Target, a cupin-like domain-containing protein from Neoptera: SIDGPLVLQNITRSDFAPFAYSSQPIIIKNAVAHWPALKLLNYSYLKDLYEKVPGAMDEDCQFLHFRSADIKSLKDFFSMPKSRVEMKDGSDLTWYVGWSNCHPVVLEELRKLYPRPHFLPEDAEMPNTDYIFLGFEQGAFMHLDYIPRLMWQAQLQGNKTWVLAPTPECDSVCHTFSFYVEPGDAVLVDTRMWYHGTSIPKGQFALTIQSEYG

Starting binder, a nanobody (VHH): QVQLVESGGGSVQAGGSLRLSCAASGQTDSIWIMGWFRQAPGKEREGVAALDTNNGNTYYADSVKGRFTVSLDNAKNTVYLQMNSLKPEDTALYYCAAIHAPLREPLTQRFYLYWGQGTQVTVSA

Modelled complex:
């Protein structure tokens, strides 16, 4: 019976091995709390990096459109006025964006801030694409992903609530539930088998990095 | 966790009005959608009205449009269903429901995580 995530802490690669491909939802508390990304990754860092690397803002592997934001591309995103980026002026026009990053130079630089998670199996393959999500007060609709691998998501700033609901493959033993994620936590969900949606508390900023493994 | 408690049900003659309340407690800051559902004897539970707490959008079943209004009091974490021009076919057990994520179909009970115990509304001819 699954009615909540498996909660782990202080694990080694060998400790994680029995769970790595189980497809059960997992939170590893403070798994990535030591990453430089928690302190260094922000809008300004991303803007500077994307602006200085030729071709980095090309659209072919990039923006995952969120219909609640009027931001259509990385160019639009990195052109936002500072007052909107910070949401300091009391505006009701919140924003939340995500994109996949497959540019090899940008990927290499970002991965200096968030290295390969230490708990992943040594032979687990990682793609040449990572996802970045950040913003305010928005969430993801309940959905499934159509991806070939399992995913992990690292919470770097702010908090997030996830809702998971089972697909028919697990209906008899799996239940719908929610869980709360804090900075430094890693979330592992088989997003092909679990409907999932998220929310960020009103008025709060959140930033996450996501990749696949398999 | 979130707890939902409905109130305001009762008996009324056709053409009358009632206001239902649903008080939420617990982790209410992260509630995204609150919805009202109803179940008449011998029928499937159906969506009546819903409210997206993030953008204020409201949703109504065709059978209640123009007669029912959903609203939210953020200070009290309470959603209301104002029911006007009531008909005998509105007789049902009314449930409040909530979830921490946005929904594409807010009037479909799929994915709603928290449910109240319901409050009875009876409309006599």
């Amino acid at each position: 019976s699954i009615d909540g995530p498996l909660v782990l802490q202080n694990i080694t690669r060998s400790d994680f091995a029995p769970f790595a491909y189980s497809s059960q939802p997992i939170i590893i508390k403070n798994a990535v709390a030591h990453w430089p990304a928690l302190k260094l990754l922000n809008y300004s860092y991303l803007k500077d990096l994307y602006e200085k690397v030729p071709g980095a803002m090309d659209e072919d592997c990039q923006f995952l459109h969120f219909r609640s934001a009027d931001i259509k591309s990385l160019k639009d995103f990195f052109s936002m006025p500072k007052s909107r980026v910070e949401m300091k002026d009391g505006s009701d026009l919140t924003w939340y964006v995500g994109w996949s990053n497959c540019h090899p130079v940008v990927l290499e630089e970002l991965r200096k801030l968030y290295p390969r998670p230490h708990f992943l199996p040594e032979d687990a393959e990682m793609p040449n694409t990572d996802y970045i999500f950040l913003g305010f007060e928005q969430g993801a609709f309940m959905h499934l992903d159509y991806i070939p691998r399992l995913m992990w998501q690292a919470q770097l700033q702010g908090n997030k609530t996830w809702v998971l609901a089972p697909t028919p493959e697990c209906d008899s033993v799996c239940h719908t539930f929610s869980f709360y994620v804090e900075p430094g936590d890693a979330v592992l969900v088989d997003t092909r088998m679990w409907y999932h949606g998220t929310s960020i508390p009103k008025g709060q900023f959140a930033l996450t990095i996501q990749s696949e493994y398999g | 966790q979130v707890q939902l408690v409905e109130s305001g049900g009762g008996s009324v003659q056709a053409g009358g009005s009632l206001r239902l309340s649903c008080a939420a407690s617990g982790q209410t800051d992260s509630i995204w959608i609150m919805g009202w559902f109803r179940q008449a004897p011998g029928k499937e539970r159906e969506g009546v009205a819903a409210l997206d707490t993030n953008n204020g959008n409201t949703y109504y079943a065709d059978s209640v449009k123009g007669r029912f209004t959903v609203s939210l009091d953020n200070a009290k974490n309470t959603v209301y269903l104002q029911m006007n021009s009531l008909k005998p076919e509105d007789t049902a057990l009314y449930y409040c429901a909530a979830i921490h994520a946005p929904l594409r179909e807010p009037l479909t009970q799929r994915f709603y995580l928290y449910w109240g115990q319901g409050t009875q509304v009876t409309v006599s001819a």

The site combined target strands (Thr161, Val163, Ala165, Phe177, Tyr195, Gly197 to Ser199) with the loop from Glu137 to Met142. The nanobody engaged it mainly through CDR3, with help from Trp32 in CDR1. Numbering is sequential along each chain and follows no antibody scheme. All structures and effects came from comparing computed models, and none was measured.

## Step 1: Phe111→Leu

With Phe111→Leu in CDR3, binding would probably be compromised relative to the starting design, our first incumbent. Phenylalanine had rested against target Met142, Ala165 and Tyr195. Leucine missed Ala165, suggesting that it filled this hydrophobic patch less well, and binder Pro102 lost target Gly139.

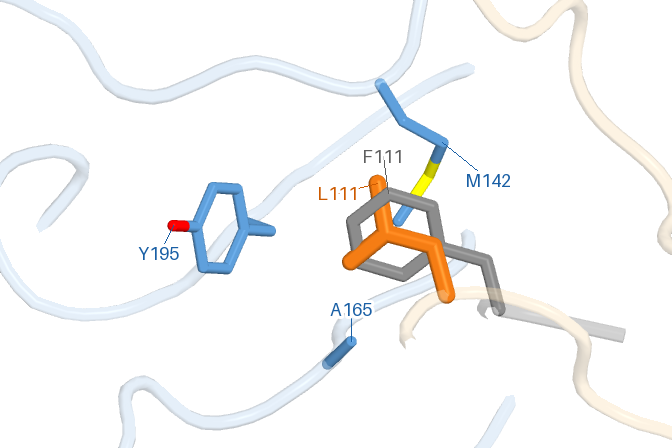
Phe111→Leu, with the old side chain gray, the new one orange, and target Met142, Ala165 and Tyr195 blue. Throughout, dashed lines are the polar contacts of just the one model drawn; the text counts only contacts that most of the models share.

## Step 2: Phe111→Ile

The computed binding call for Phe111→Ile was a large loss. Isoleucine kept target Met142 and Ala165, but neither it nor binder Arg110 packed against target Tyr195, and binder Pro102 again left target Gly139. Only the aromatic ring had spanned the whole patch, which may explain why both smaller residues fell short.

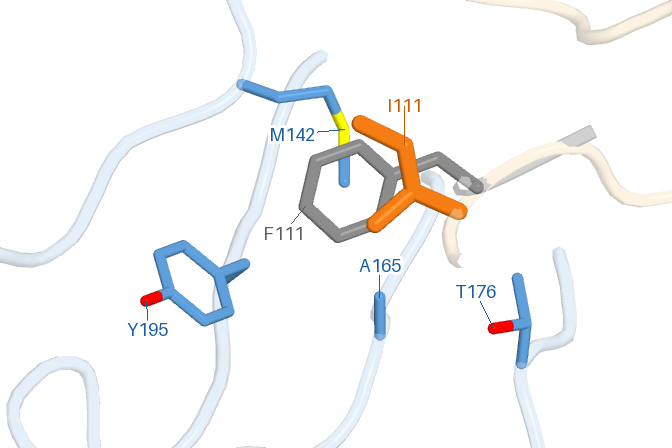
Phe111→Ile beside target Met142, Ala165, Thr176 and Tyr195.

## Step 3: Ile99→Met

There was reason to expect that Ile99→Met in CDR3 would make binding neither stronger nor weaker. Both hydrophobic side chains lay against target Met142 and Val163, although binder Trp32 lost target Glu137. The incumbent stayed.

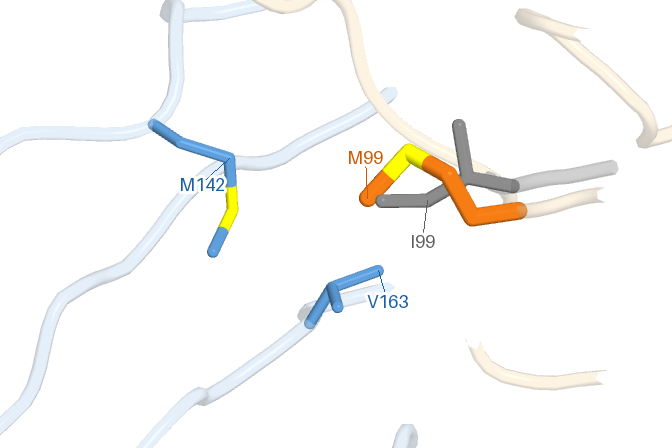
Ile99→Met beside target Met142 and Val163.

## Step 4: Ala101→Gly/Phe111→Val

Our calculations indicated that Ala101→Gly/Phe111→Val strongly disfavored complex formation. In CDR3, Ala101 had contacted target Val163, Gly197 and Thr198, while Phe111 covered its hydrophobic patch. The variant could not be placed reliably. Both mutations removed nonpolar surface, but their effects could not be separated.

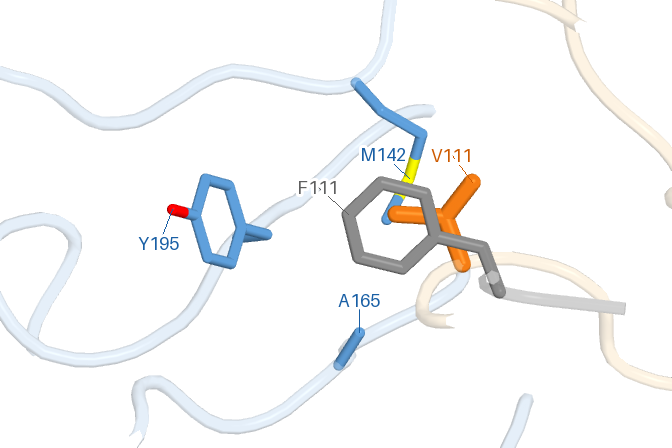
Phe111→Val beside target Met142, Ala165 and Tyr195.

## Step 5: Tyr114→Asn

Our model suggested that Tyr114→Asn left recognition of the target about the same. This CDR3 tyrosine only grazed target Ser178 and asparagine found no steady partner, so there was apparently little to lose. The mutation was not kept.

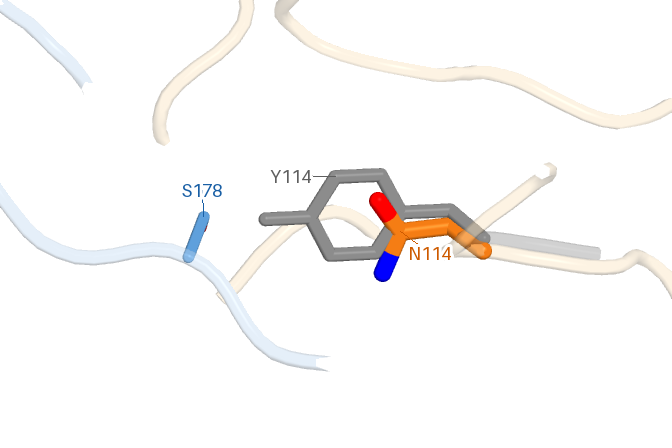
Tyr114→Asn beside target Ser178.

## Step 6: Arg104→Pro

If Arg104→Pro were made in CDR3, binding would probably be severely compromised. Both residues leaned on target Phe141, and binder Leu113 even gained target Ser178, so the contacts did not explain the loss. Proline may have restricted the loop's backbone unfavorably.

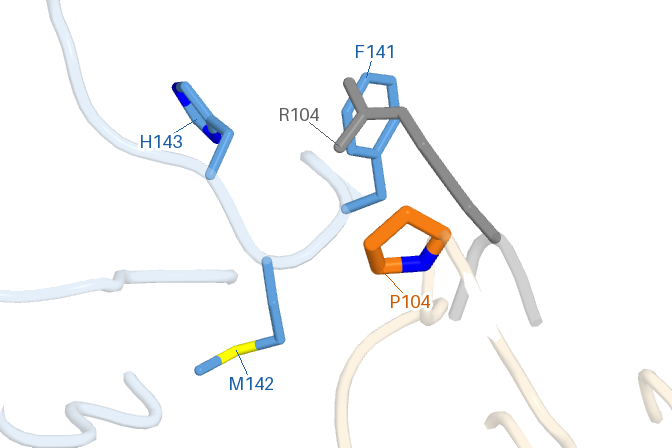
Arg104→Pro beside target Phe141, Met142 and His143.

## Step 7: Arg104→Gly

The predicted binding call for Arg104→Gly was a loss. Arginine's long side chain had lain against target Phe141, which glycine scarcely reached. Reduced packing or a looser loop could account for this penalty, which was milder than proline's.

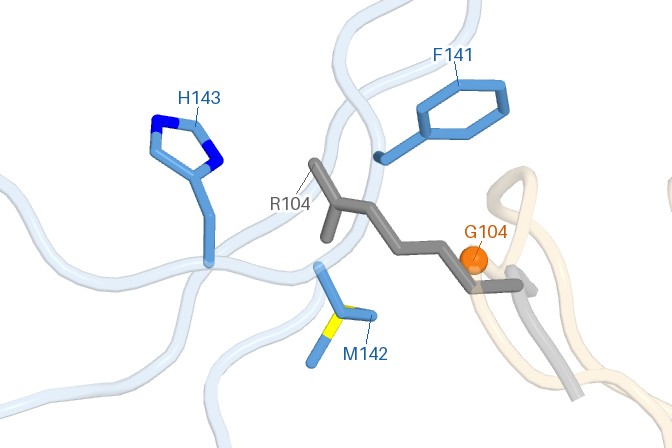
Arg104→Gly beside target Phe141, Met142 and His143.

## Step 8: Ile99→Val/His100→Thr

There was reason to expect stronger binding from Ile99→Val/His100→Thr, and this CDR3 variant became the incumbent. Val99 kept target Val163 but released Met142. Thr100 gave up histidine's contact with target Thr161 while preserving the backbone hydrogen bond to Ser199.

Further along the loop, binder Arg110 traded its hydrogen bond to target Tyr195 for one to the Pro166 backbone, plus packing against Pro168 and a salt bridge with Asp171. Binder Ala101 and Pro102 lost target Thr198 and Gly139, respectively. The smaller side chains may have let the loop settle with Arg110 better anchored, though neither mutation could be credited alone.

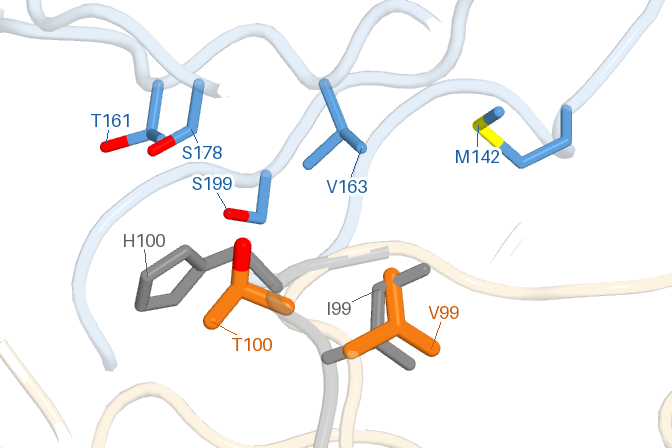
Ile99→Val/His100→Thr beside target Met142, Thr161, Val163, Ser178 and Ser199.

## Step 9: Tyr112→Gln

Our calculations indicated that Tyr112→Gln heavily disfavored complex formation. This CDR3 tyrosine only brushed target Thr176, yet the variant had no dependable bound position. Direct contacts did not account for this, and the ring may instead have supported the loop's shape.

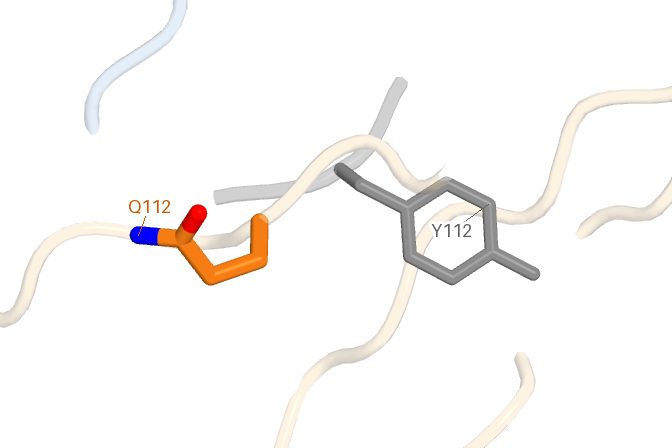
Tyr112→Gln, with no target residue near enough to be drawn.

## Step 10: Arg110→Phe

Our model suggested that Arg110→Phe greatly hindered recognition. Arginine had paired with target Asp171, hydrogen-bonded to the Pro166 backbone and rested on Pro168 and Tyr195, while its own backbone bonded to target Thr176. Phenylalanine offers neither charge nor side-chain hydrogen bonds, which may be why no convincing complex emerged.

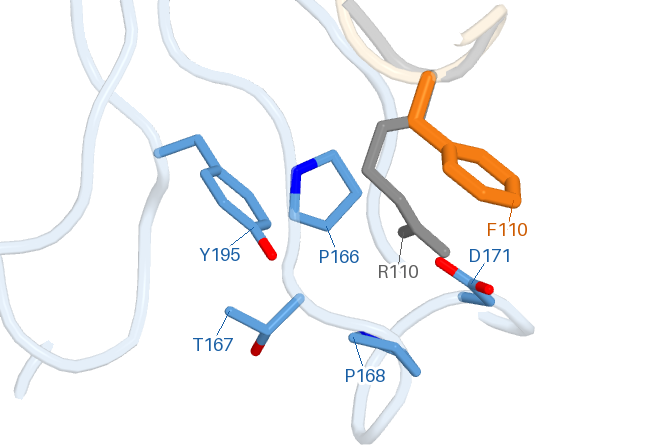
Arg110→Phe, laid onto the incumbent's pose, beside target Pro166, Pro168, Asp171 and Tyr195.

## Step 11: Leu113→Phe

With Leu113→Phe in CDR3, binding would probably be much weaker. Leucine lay along target Thr176, Phe177 and Ser178, and phenylalanine lost Ser178. New contacts from binder Ala101 to target Thr198 and binder Phe111 to target Ala165 did not compensate. The ring may have fitted poorly, though the contacts hardly explained so large a drop.

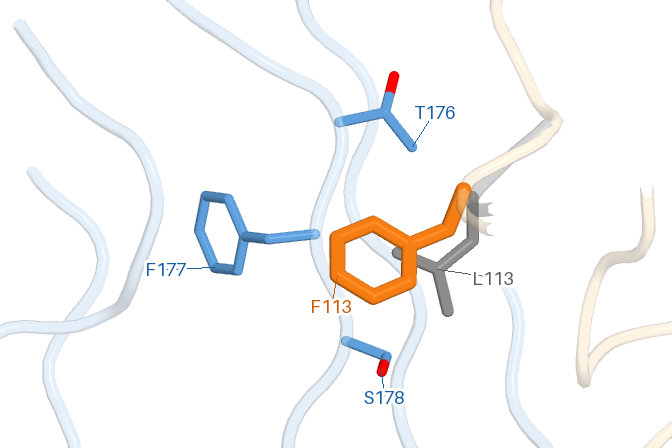
Leu113→Phe beside target Thr176, Phe177 and Ser178.

## Step 12: Asn54→Arg

The computed binding call for Asn54→Arg in CDR2 was a gain, and the mutation joined the incumbent. Asparagine had skimmed target Arg67 and Lys202, whereas arginine just reached target Glu137. Attraction between opposite charges was plausible, but such faint contact left the cause uncertain.

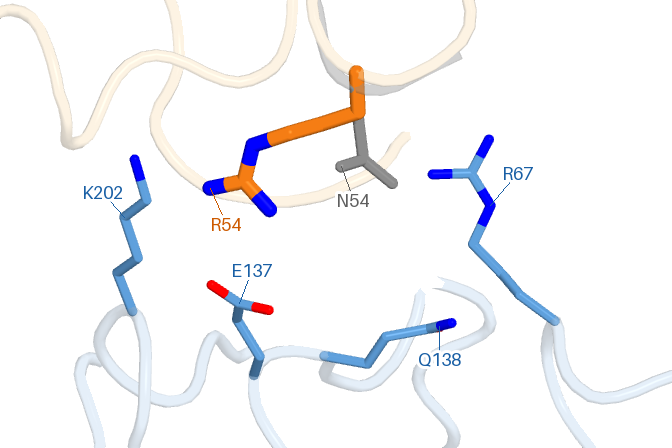
Asn54→Arg beside target Arg67, Glu137, Gln138 and Lys202.

## Step 13: Arg104→Val/Tyr112→Asp

There was reason to expect that Arg104→Val/Tyr112→Asp would make binding far weaker. The arginine had packed against target Phe141 and the tyrosine had lightly touched target Thr176, but the variant's placement was too uncertain to assign contacts. Both positions had been sensitive before, so either mutation or both could have been responsible.

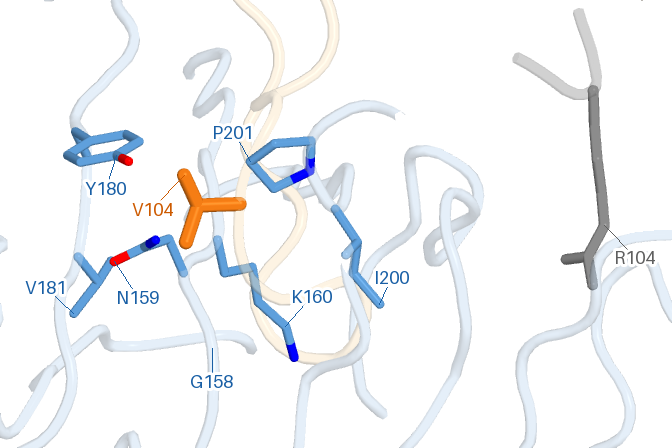
Arg104→Val, laid onto the incumbent's pose, with target residues including Asn159, Lys160, Tyr180 and Ile200.

## Step 14: Arg110→Asn

Our calculations indicated that Arg110→Asn strongly disfavored complex formation, and no reliable pose was found. Asparagine can form hydrogen bonds but is short and neutral. Together with step 10, this suggested that engaging target Pro166, Pro168 and Asp171 depended on arginine's reach and charge.

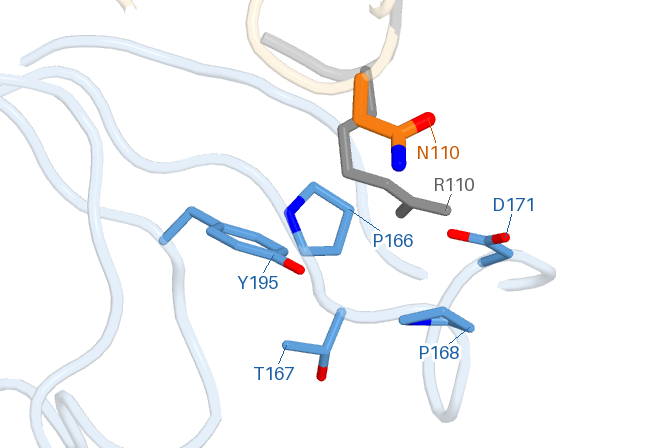
Arg110→Asn, laid onto the incumbent's pose, beside target Pro166, Pro168, Asp171 and Tyr195.

## Step 15: Thr100→Asp

Our model suggested that Thr100→Asp had little effect on recognition, so threonine stayed. Both residues bonded to target Ser199 through their backbone, as histidine had, which probably made this position tolerant of side-chain changes.

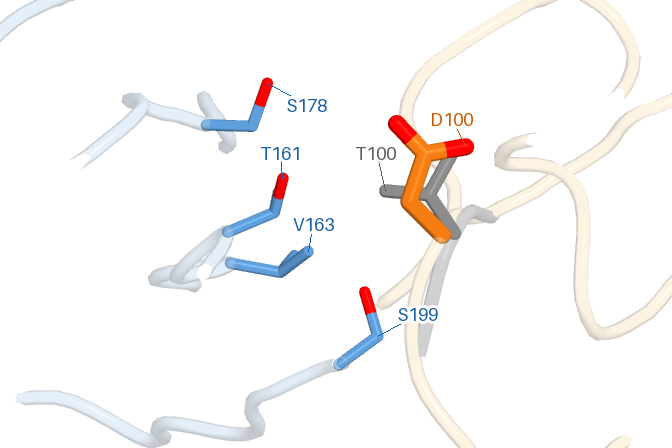
Thr100→Asp beside target Thr161, Val163, Ser178 and Ser199.

## Step 16: Asp52→Ser

If Asp52→Ser were made in CDR2, binding would probably be about unchanged. Serine gave up a salt bridge with target Arg67 and made no lasting contact in its place. The bridge may have barely repaid the cost of drawing its charges out of water. The incumbent kept aspartate.

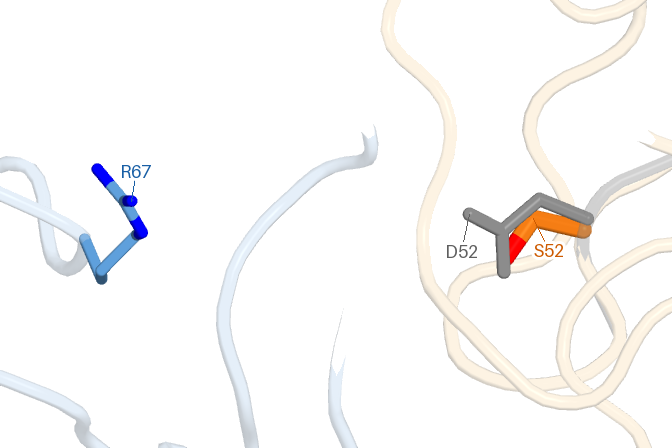
Asp52→Ser beside target Arg67.

## Step 17: Ala101→Val

The predicted binding call for Ala101→Val was a gain, and the mutation was kept. In the incumbent, alanine had contacted target Val163 and Gly197. Valine held both and also reached target Thr198, so its extra methyl groups probably filled spare room against the strands.

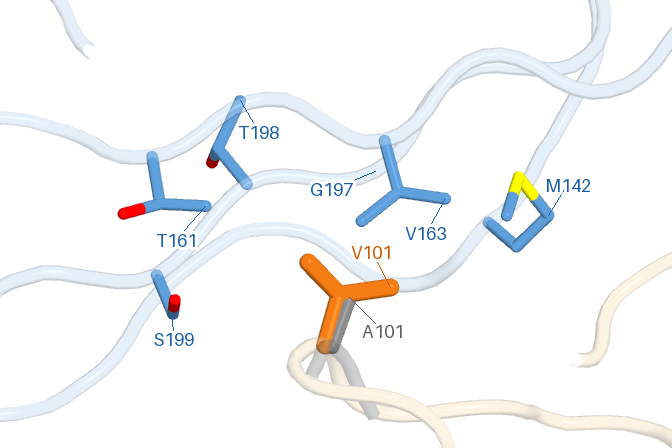
Ala101→Val beside target Met142, Val163, Gly197 and Thr198.

## Resulting design

Best sequence overall: QVQLVESGGGSVQAGGSLRLSCAASGQTDSIWIMGWFRQAPGKEREGVAALDTRNGNTYYADSVKGRFTVSLDNAKNTVYLQMNSLKPEDTALYYCAAVTVPLREPLTQRFYLYWGQGTQVTVSA

It carried Asn54→Arg/Ile99→Val/His100→Thr/Ala101→Val and was predicted to bind far better than the starting design, with a confidently modelled interface.

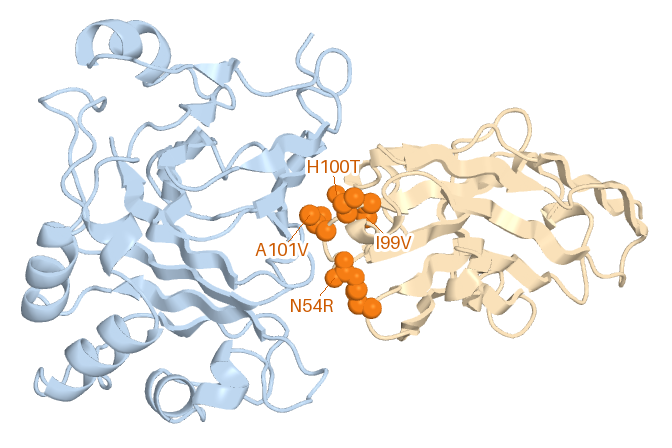
The final complex, with the target pale blue, the binder pale orange and the mutated side chains as orange spheres.

## What the predictions favored

The predictions favored an interface carried by the binder's CDR3, with closely fitted hydrophobic side chains: Val101 against target Val163, Gly197 and Thr198, aromatic Phe111 across target Met142, Ala165 and Tyr195, and Leu113 along target Thr176 to Ser178. They also favored a long, positive Arg110 for target Asp171 and Pro166, Arg104 against target Phe141, and tyrosine at binder position 112 despite its slight contact. Binder Val99 and Thr100 helped as a pair, and Arg54 helped at the edge of the site. Backbone hydrogen bonds joined binder Thr100 to target Ser199 and binder Pro102, which was never varied, to target Met142.

The models tolerated the single substitutions tried at binder positions 52, 99, 100 and 114. They argued against smaller aliphatic residues at 111, phenylalanine at 113, proline or glycine at 104, neutral replacements at 110, and removing the ring at 112.